# A nanobody against a TetR/AcrR family regulator

The target is a TetR/AcrR family transcriptional regulator C-terminal ligand-binding domain-containing protein from Microbispora fusca.

Target sequence: MQAPELTFAVPDTGSLRGDLVELAKQIHRLLSDPANRRVITTVVSALPDRPATAEAAGRFFADRLGREQVVFDRAHARGELADAADSEMILDLLGGNLWFRTLVRAKSADDTYLERLVDTVLTGVAR

Starting nanobody, numbered sequentially along the chain: QVQLQESGGGLVQPGGSLRLSCAASGTITFDFMAGWYRQAPGKERELVASILSEDVTFYAESVEGRFTISRDNVKNTLYLQMNSLKPEDTAMYYCRDVEIDSWGQGTQVTVSS

Computed backbone of the complex, before any changes:
Amino acid sequence: MQAPELTFAVPDTGSLRGDLVELAKQIHRLLSDPANRRVITTVVSALPDRPATAEAAGRFFADRLGREQVVFDRAHARGELADAADSEMILDLLGGNLWFRTLVRAKSADDTYLERLVDTVLTGVAR
Amino acid sequence: QVQLQESGGGLVQPGGSLRLSCAASGTITFDFMAGWYRQAPGKERELVASILSEDVTFYAESVEGRFTISRDNVKNTLYLQMNSLKPEDTAMYYCRDVEIDSWGQGTQVTVSS
Repeated sequence: MQAPELTFAVPDTGSLRGDLVELAKQIHRLLSDPANRRVITTVVSALPDRPATAEAAGRFFADRLGREQVVFDRAHARGELADAADSEMILDLLGGNLWFRTLVRAKSADDTYLERLVDTVLTGVAR
Repeated sequence: QVQLQESGGGLVQPGGSLRLSCAASGTITFDFMAGWYRQAPGKERELVASILSEDVTFYAESVEGRFTISRDNVKNTLYLQMNSLKPEDTAMYYCRDVEIDSWGQGTQVTVSS
């Protein structure tokens, strides 16, 4: 069995918390590479001036994030989520936090930070 | 093990064309953000072109209108078509997929009369 490891294997750790910590680690690893940051910032900075392209990019990112929906479906089936509709917000909070930390604050995110991030998000939605 | 292999470089006169290819081995596909970079002697490596999908491509201002990035997901290959080449395009060219954390050896493009 092949083990995809660098980026976007959909986690299946047996719990929502474990899956989101692994997703956060994947996002942080991706954003820690300066070349990846250059591609991402080039795309993001160009979108305001190119509305048709921005719409197509939005569909691309929505499709890629949609691959993680199975994490939330499993969590809902296990009774860990009150509302499966929150999955987009959860993913935006994780991704947005790590983008801001990496691109604006120029800080890394160690495992302790990533766990605190996930726990903060889950306190807001897991009740 | 995943490796990227760039090819298609060479010596060309100003105004000429080249098509660069990048083959990926292992389980990597170019189905996320991929790109071409270049590095001229004494300069920092710079992003030349990137692709999210066939409809979503981005180019450095210095190459827009002259270069075209594309990919073939069946052959798992990334391409850079370079037209109207200029001496300032002389550089080592590298491909990169955001899912890979290493660089290949690159392919040299030299534009001179």

All structures and mutation effects here are computed predictions, and none has been measured.

## Where the three CDRs meet the target

The first candidate combines Thr27Ser in CDR1 with Val98Tyr and Asp101Lys in CDR3. Of the original residues, only Val98 has a steady contact, resting against target Asn36 and hydrogen bonding to it through the backbone. The combination is expected to hurt. Tyr98 reaches target Phe8 and Leu30 and Lys101 grazes target Asp33, but the nanobody shifts, and its Leu52 leaves target Phe60 and Phe61. Those losses may outweigh the gains. The starting design remains the parent sequence.

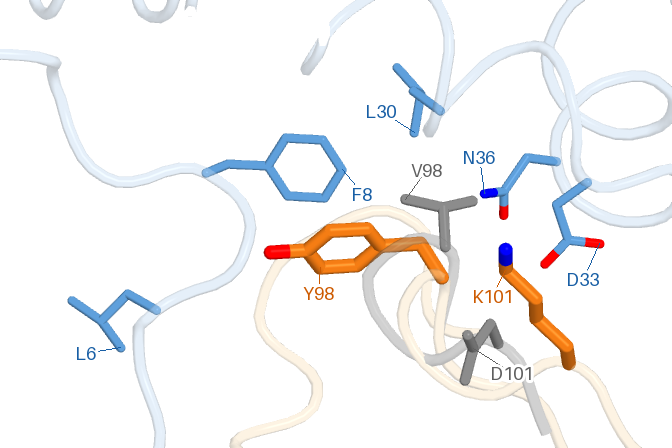
Val98Tyr and Asp101Lys, with old side chains gray, new ones orange, and target residues such as Phe8, Leu30 and Asp33 blue. Each close-up shows one of several predicted models, with close polar atoms joined by dashes; the description keeps to bonds found in a majority of the models.

Next come Phe32His in CDR1 and Val56Glu and Thr57Ser in CDR2. Phe32 lies against target Phe60 and Arg64, Val56 covers target Thr53, Ala56 and Ala57, and Thr57 makes a backbone hydrogen bond to target Arg50. These mutations are expected to hurt badly, and no reliable binding arrangement emerges. Making two hydrophobic contacts polar is a plausible cause.

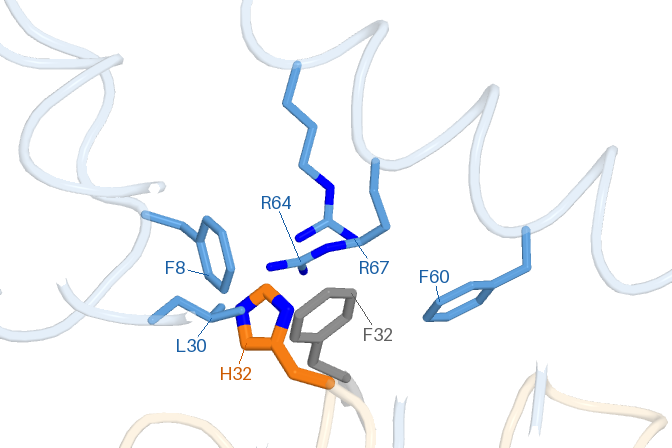
Phe32His overlaid on the parent pose, near target Phe60 and Arg64.

Phe58Ile replaces a CDR2 ring that spans target Thr42, Val43, Ala46, Leu47 and Arg50. It is expected to hurt. Isoleucine retains only Thr42, and the neighbouring Thr57 loses its bond to target Arg50. A short, branched side chain probably covers this surface less well than a ring.

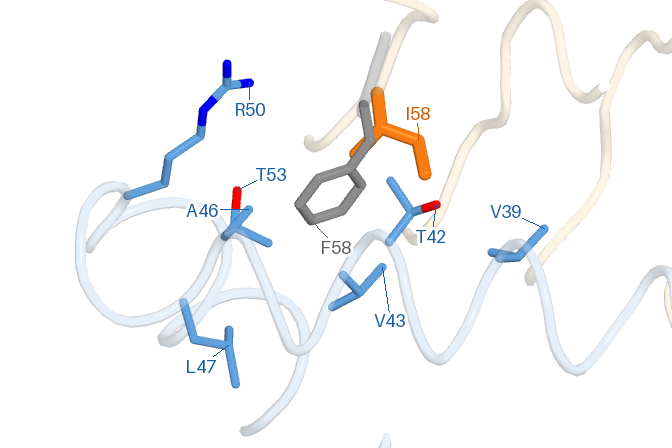
Phe58Ile beside target Thr42, Val43, Ala46, Leu47 and Arg50.

Glu99Ile alters a CDR3 residue that touches target Phe8 and forms a salt bridge with target Arg64. Here the change is expected to hurt severely, leaving the nanobody without a convincing placement. Isoleucine could suit Phe8, but it offers the arginine no countercharge.

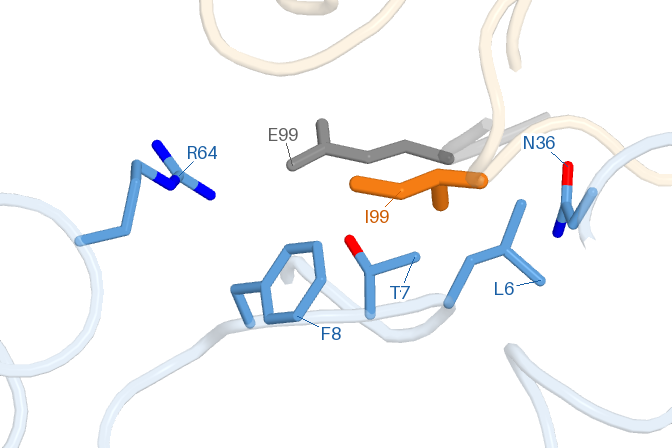
Glu99Ile overlaid on the parent pose, near target Phe8 and Arg64.

## Around target Phe60

Phe32Leu exchanges the ring lying on target Phe60 and Arg64 for an aliphatic group. The exchange is expected to hurt greatly, and the complex cannot be modelled with confidence. Hydrophobicity alone seems insufficient, perhaps because a broad, flat face fits better against these two side chains.

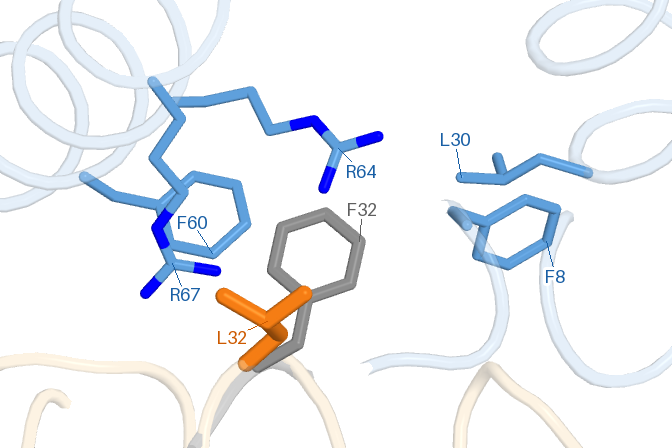
Phe32Leu near target Phe8, Phe60 and Arg64.

In CDR2, Leu52 nestles against target Val43, Phe60 and Phe61, and the next candidate is Leu52Tyr. This is expected to hurt a great deal, with no dependable pose. Burying a hydroxyl in a nonpolar patch may be costly, or the ring may have the wrong shape.

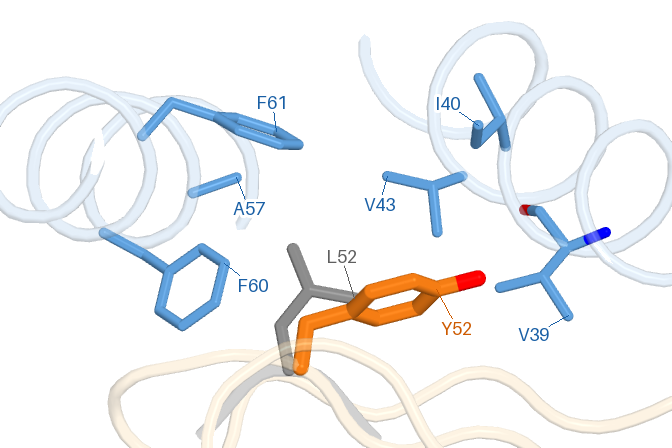
Leu52Tyr overlaid on the parent pose, near target Val43, Phe60 and Phe61.

## The CDR3 edge and the CDR2 face

Asp101Glu lengthens a side chain that has no steady contact with the target. The mutation is expected to help. Glu101 forms a salt bridge with target Arg29, although it also approaches the like-charged target Glu5. Elsewhere, binder Met33 and Tyr37 gain contacts with target Val43 and Val39, respectively. The extra methylene probably brings the carboxylate within reach of the arginine. This candidate becomes the parent sequence.

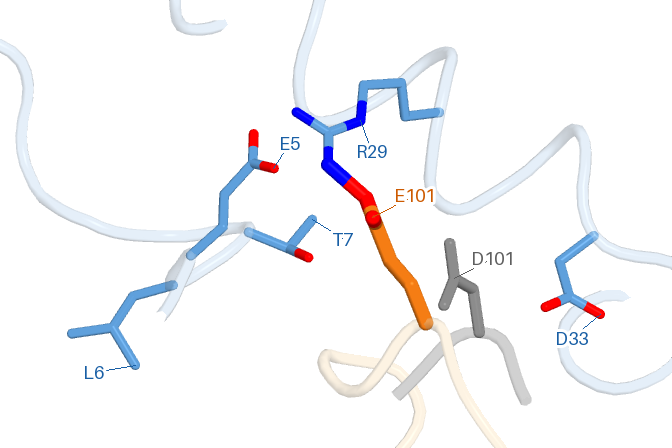
Asp101Glu near target Glu5 and Arg29.

Leu52Phe puts a ring without a hydroxyl where leucine meets target Val43, Phe60 and Phe61. It is expected to hurt heavily, and no trustworthy pose results. The hydroxyl therefore cannot be the whole explanation for tyrosine's result. Shape may matter, though there are no contacts to show how.

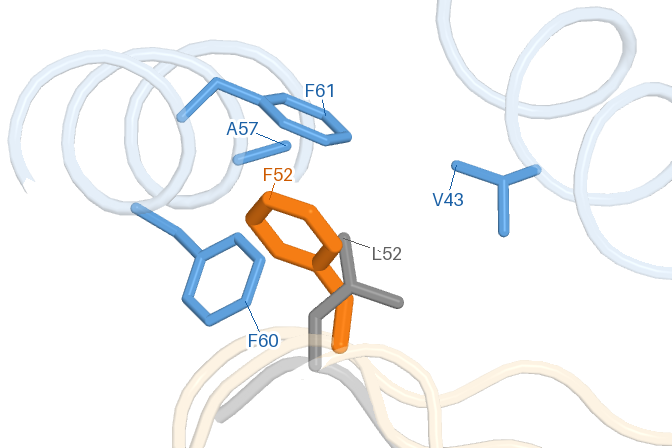
Leu52Phe overlaid on the parent pose, near target Val43, Phe60 and Phe61.

Another candidate joins Phe58Met, Arg96Asn and Glu101Asp. In the parent, Phe58 covers target Val43, Ala46, Leu47 and Arg50. Arg96, in CDR3, pairs with target Asp33 and hydrogen bonds to target Asn36, while Glu101 pairs with target Arg29. Together the mutations are expected to hurt badly, and the nanobody finds no clear position. A ring is removed and two salt bridges are put at risk, so no single cause can be assigned.

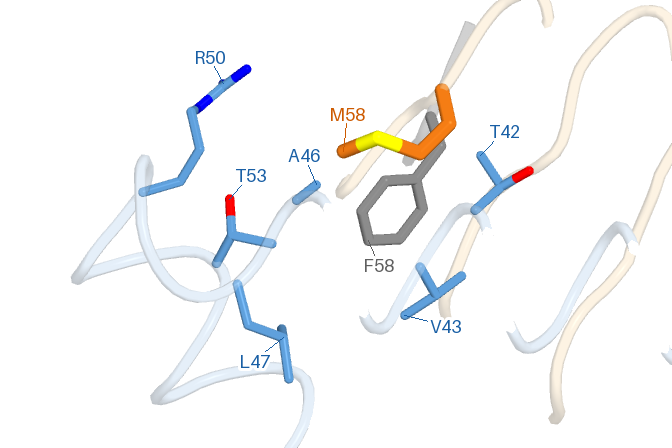
Phe58Met near target Val43, Ala46, Leu47 and Arg50.

Leu52Ile keeps the size of the side chain touching target Val43, Phe60 and Phe61 but moves its branch point. The isomer is expected to hurt greatly. Ile52 holds Val43 and loses both phenylalanines, and binder Asp31 loses its salt bridge to target Arg67. Branching next to the backbone probably limits its reach into the aromatic patch.

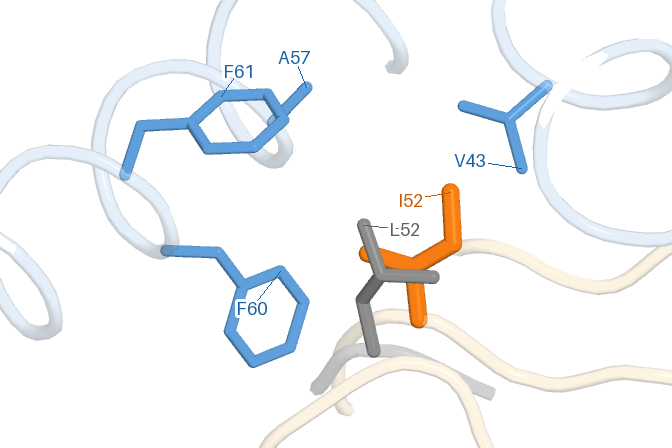
Leu52Ile beside target Val43, Phe60 and Phe61.

Leu52Ile is then combined with Val56Ser and Glu101Asp. These alter the same hydrophobic contact, the valine lying over target Ala56 and Ala57, and the partner of target Arg29. The set is expected to hurt severely. In a shifted pose, Ile52 meets target Val39, Thr42 and Val43, Ser56 makes only glancing contacts, and Asp101 turns to target Thr7. Binder Asp31 loses both its salt bridges, to target Arg64 and Arg67. The new contacts apparently cannot replace the old ones.

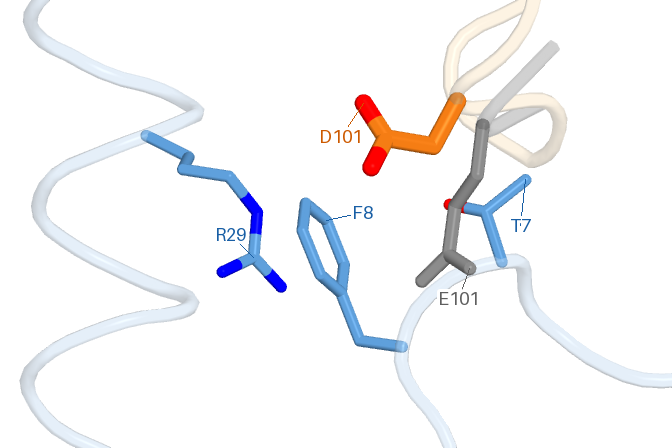
Glu101Asp near target Thr7, Phe8 and Arg29, with the parent overlaid on the new pose.

Phe58Tyr adds a hydroxyl to the ring over target Val43, Ala46, Leu47 and Arg50. It arrives with Arg96Asn and Glu101Asp, which change the partners of target Asp33 and Arg29. This candidate is expected to hurt badly and yields no credible pose. It shares both CDR3 mutations with the Phe58Met candidate, which casts suspicion on that pair and says little about tyrosine.

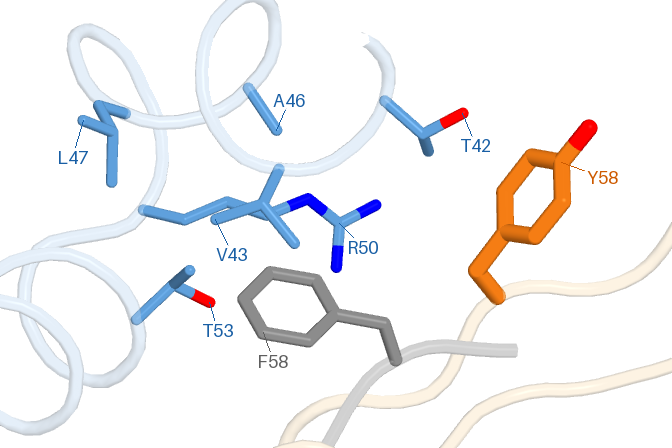
Phe58Tyr near target Val43, Ala46, Leu47 and Arg50.

## Target Arg64 and the neighbouring hydrophobic surface

Asp31Tyr, Ser50Met and Glu99Asp come together. Asp31 pairs with target Arg64 and Arg67, Ser50 just brushes target Val39, and Glu99 touches target Thr7 and Phe8 while pairing with Arg64. The trio is expected to hurt. The pose moves, Met50 settles on target Val39, Thr42 and Val43, and Asp99 keeps its salt bridge. Tyr31, however, finds no steady partner, and binder Phe32 leaves target Phe61 and Arg64. The added packing may not repay these losses.

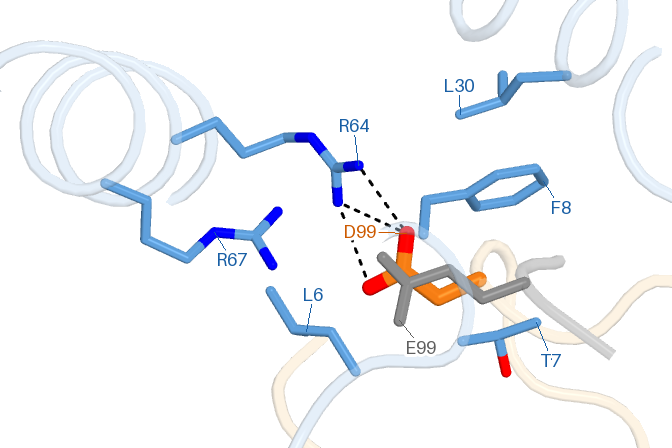
Glu99Asp near target Thr7, Phe8 and Arg64.

The next candidate carries Phe32Trp, Leu52Trp and Phe58Tyr. In the parent, Phe32 touches target Phe60, Phe61 and Arg64, Leu52 touches target Val43, Phe60 and Phe61, and Phe58 extends from target Val43 to Arg50. This combination is expected to help, and it becomes the parent sequence.

Trp32 now contacts target Phe8, Phe60 and Arg64, Trp52 keeps all three of leucine's partners, and Tyr58 rests on target Thr42 and Val43. Binder Thr27 and Ile28 gain contacts with target Glu5, although binder Asp31 gives up its salt bridge to Arg64. The larger rings may cover the hydrophobic surface more fully, but none can be credited alone. The contacts do not explain why tryptophan is accepted at position 52 when smaller rings were not.

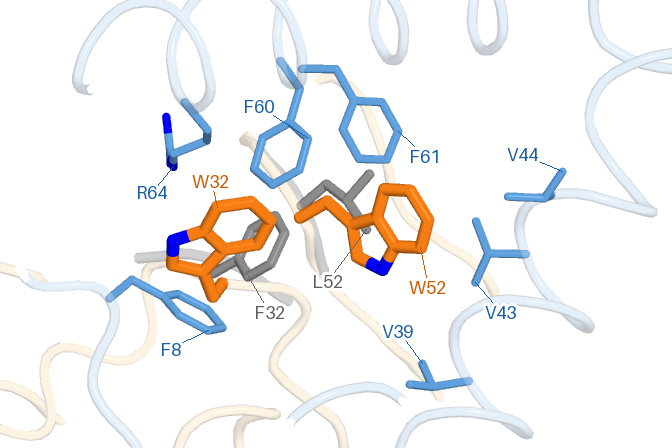
Leu52Trp and Phe32Trp among target Phe8, Val43, Phe60, Phe61 and Arg64.

Trp32Tyr, Thr57Asp and Tyr58Leu change the ring on target Phe8, Phe60 and Arg64, a light touch on target Arg50, and the ring on target Thr42 and Val43. They are expected to hurt greatly. The nanobody shifts, and Tyr32 keeps only Phe60 while hydrogen bonding to target Asp63. Asp57 has no steady partner, and Leu58 moves to target Arg38 and Val39. The smaller side chains at 32 and 58 may no longer hold the parent's arrangement.

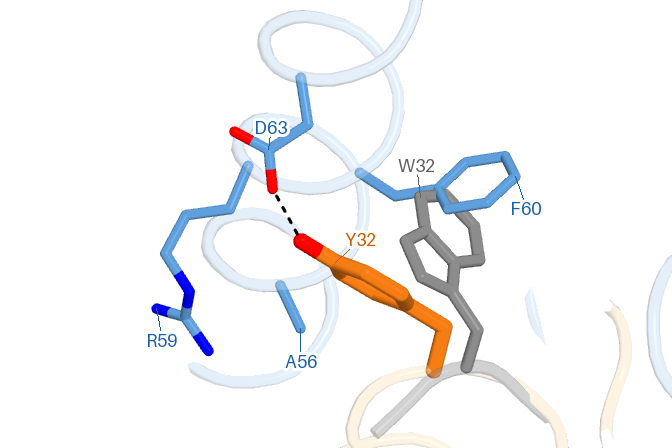
Trp32Tyr near target Phe60 and Asp63, with the parent overlaid on the new pose.

Trp32Val and Trp52Ile replace both rings around target Phe60, while Ile100His changes a residue with no steady contact. The candidate is expected to hurt severely, and its placement is unresolved. Lost hydrophobic coverage is the likely reason, consistent with the earlier results for Phe32Leu and Leu52Ile.

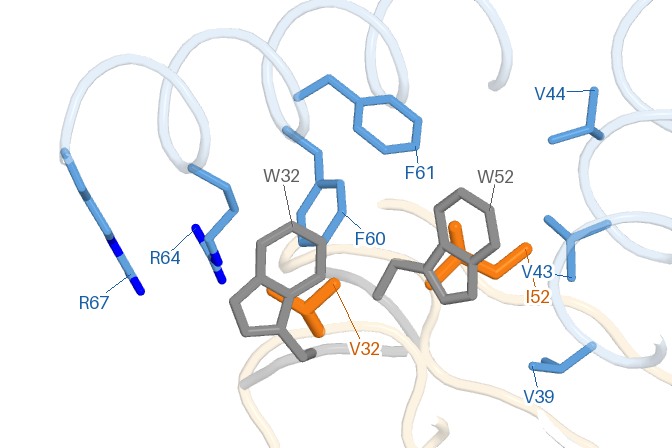
Trp52Ile and Trp32Val overlaid on the parent pose, near target Val43, Phe60, Phe61 and Arg64.

## Beside target Val43 and Asp33

Tyr58Lys puts a flexible, charged chain in place of the ring on target Thr42 and Val43. It is expected to hurt a great deal, with no reliable model of the complex. Lysine probably suits this largely nonpolar surface poorly, and nearby target Arg50 may repel it.

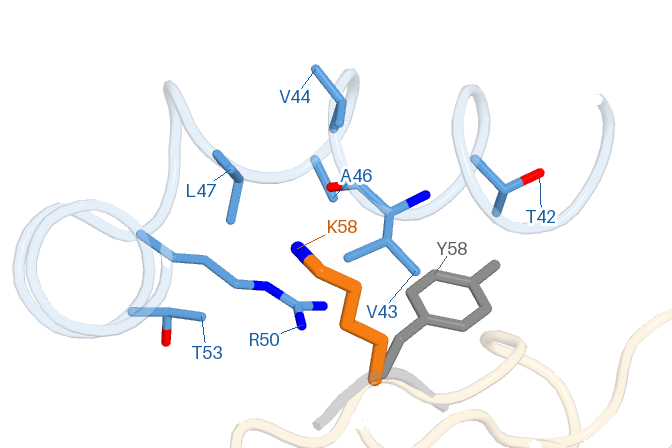
Tyr58Lys overlaid on the parent pose, near target Thr42, Val43 and Arg50.

Arg96Gly removes the side chain that pairs with target Asp33. This is expected to hurt badly. Gly96 makes no steady contact, and the backbone hydrogen bonds from binder Val98 to target Asn36 and from binder Glu99 to target Leu6 disappear. Besides losing the salt bridge, CDR3 may become too flexible.

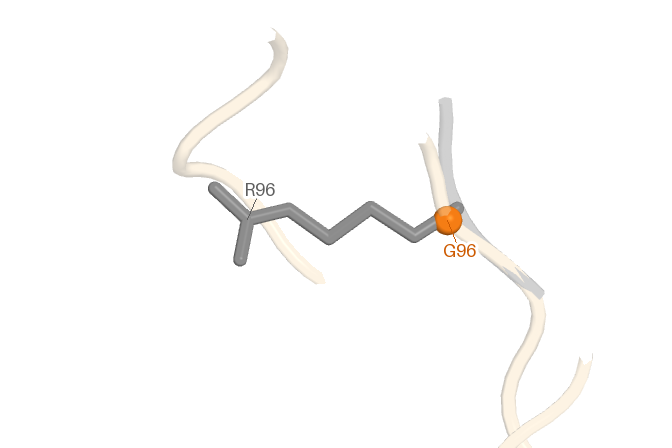
Arg96Gly, with the parent overlaid on the new pose and no target residue near enough to draw.

## What the target asks of a binder

The best design carries Phe32Trp, Leu52Trp, Phe58Tyr and Asp101Glu. It is predicted to bind better than the starting nanobody, and its modelled interface is of moderate confidence.

Final sequence: QVQLQESGGGLVQPGGSLRLSCAASGTITFDWMAGWYRQAPGKERELVASIWSEDVTYYAESVEGRFTISRDNVKNTLYLQMNSLKPEDTAMYYCRDVEIESWGQGTQVTVSS

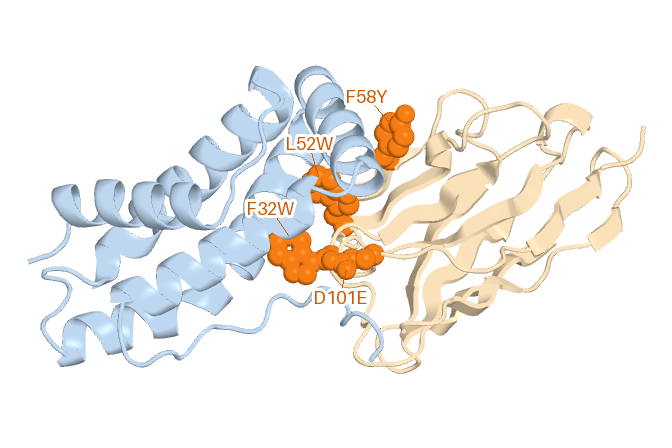
The whole final complex, with the target pale blue, the binder pale orange, and side chains that differ from the start as orange spheres.

The predictions favor broad hydrophobic coverage of target Phe8, Val43, Phe60 and Phe61. Binder position 32 does best with phenylalanine or tryptophan, and position 58 with phenylalanine or tyrosine. Position 52 needs a close fit: leucine serves, as does tryptophan alongside Trp32 and Tyr58, while isoleucine, phenylalanine and tyrosine fare poorly.

Around this core, the predictions favor complementary charges: binder Arg96 for target Asp33, a glutamate at binder position 101 to reach target Arg29, and acidic residues at binder positions 31 and 99 near target Arg67 and Arg64. They argue against replacing the core rings with smaller aliphatic or charged side chains, and against giving up established salt bridges for extra packing.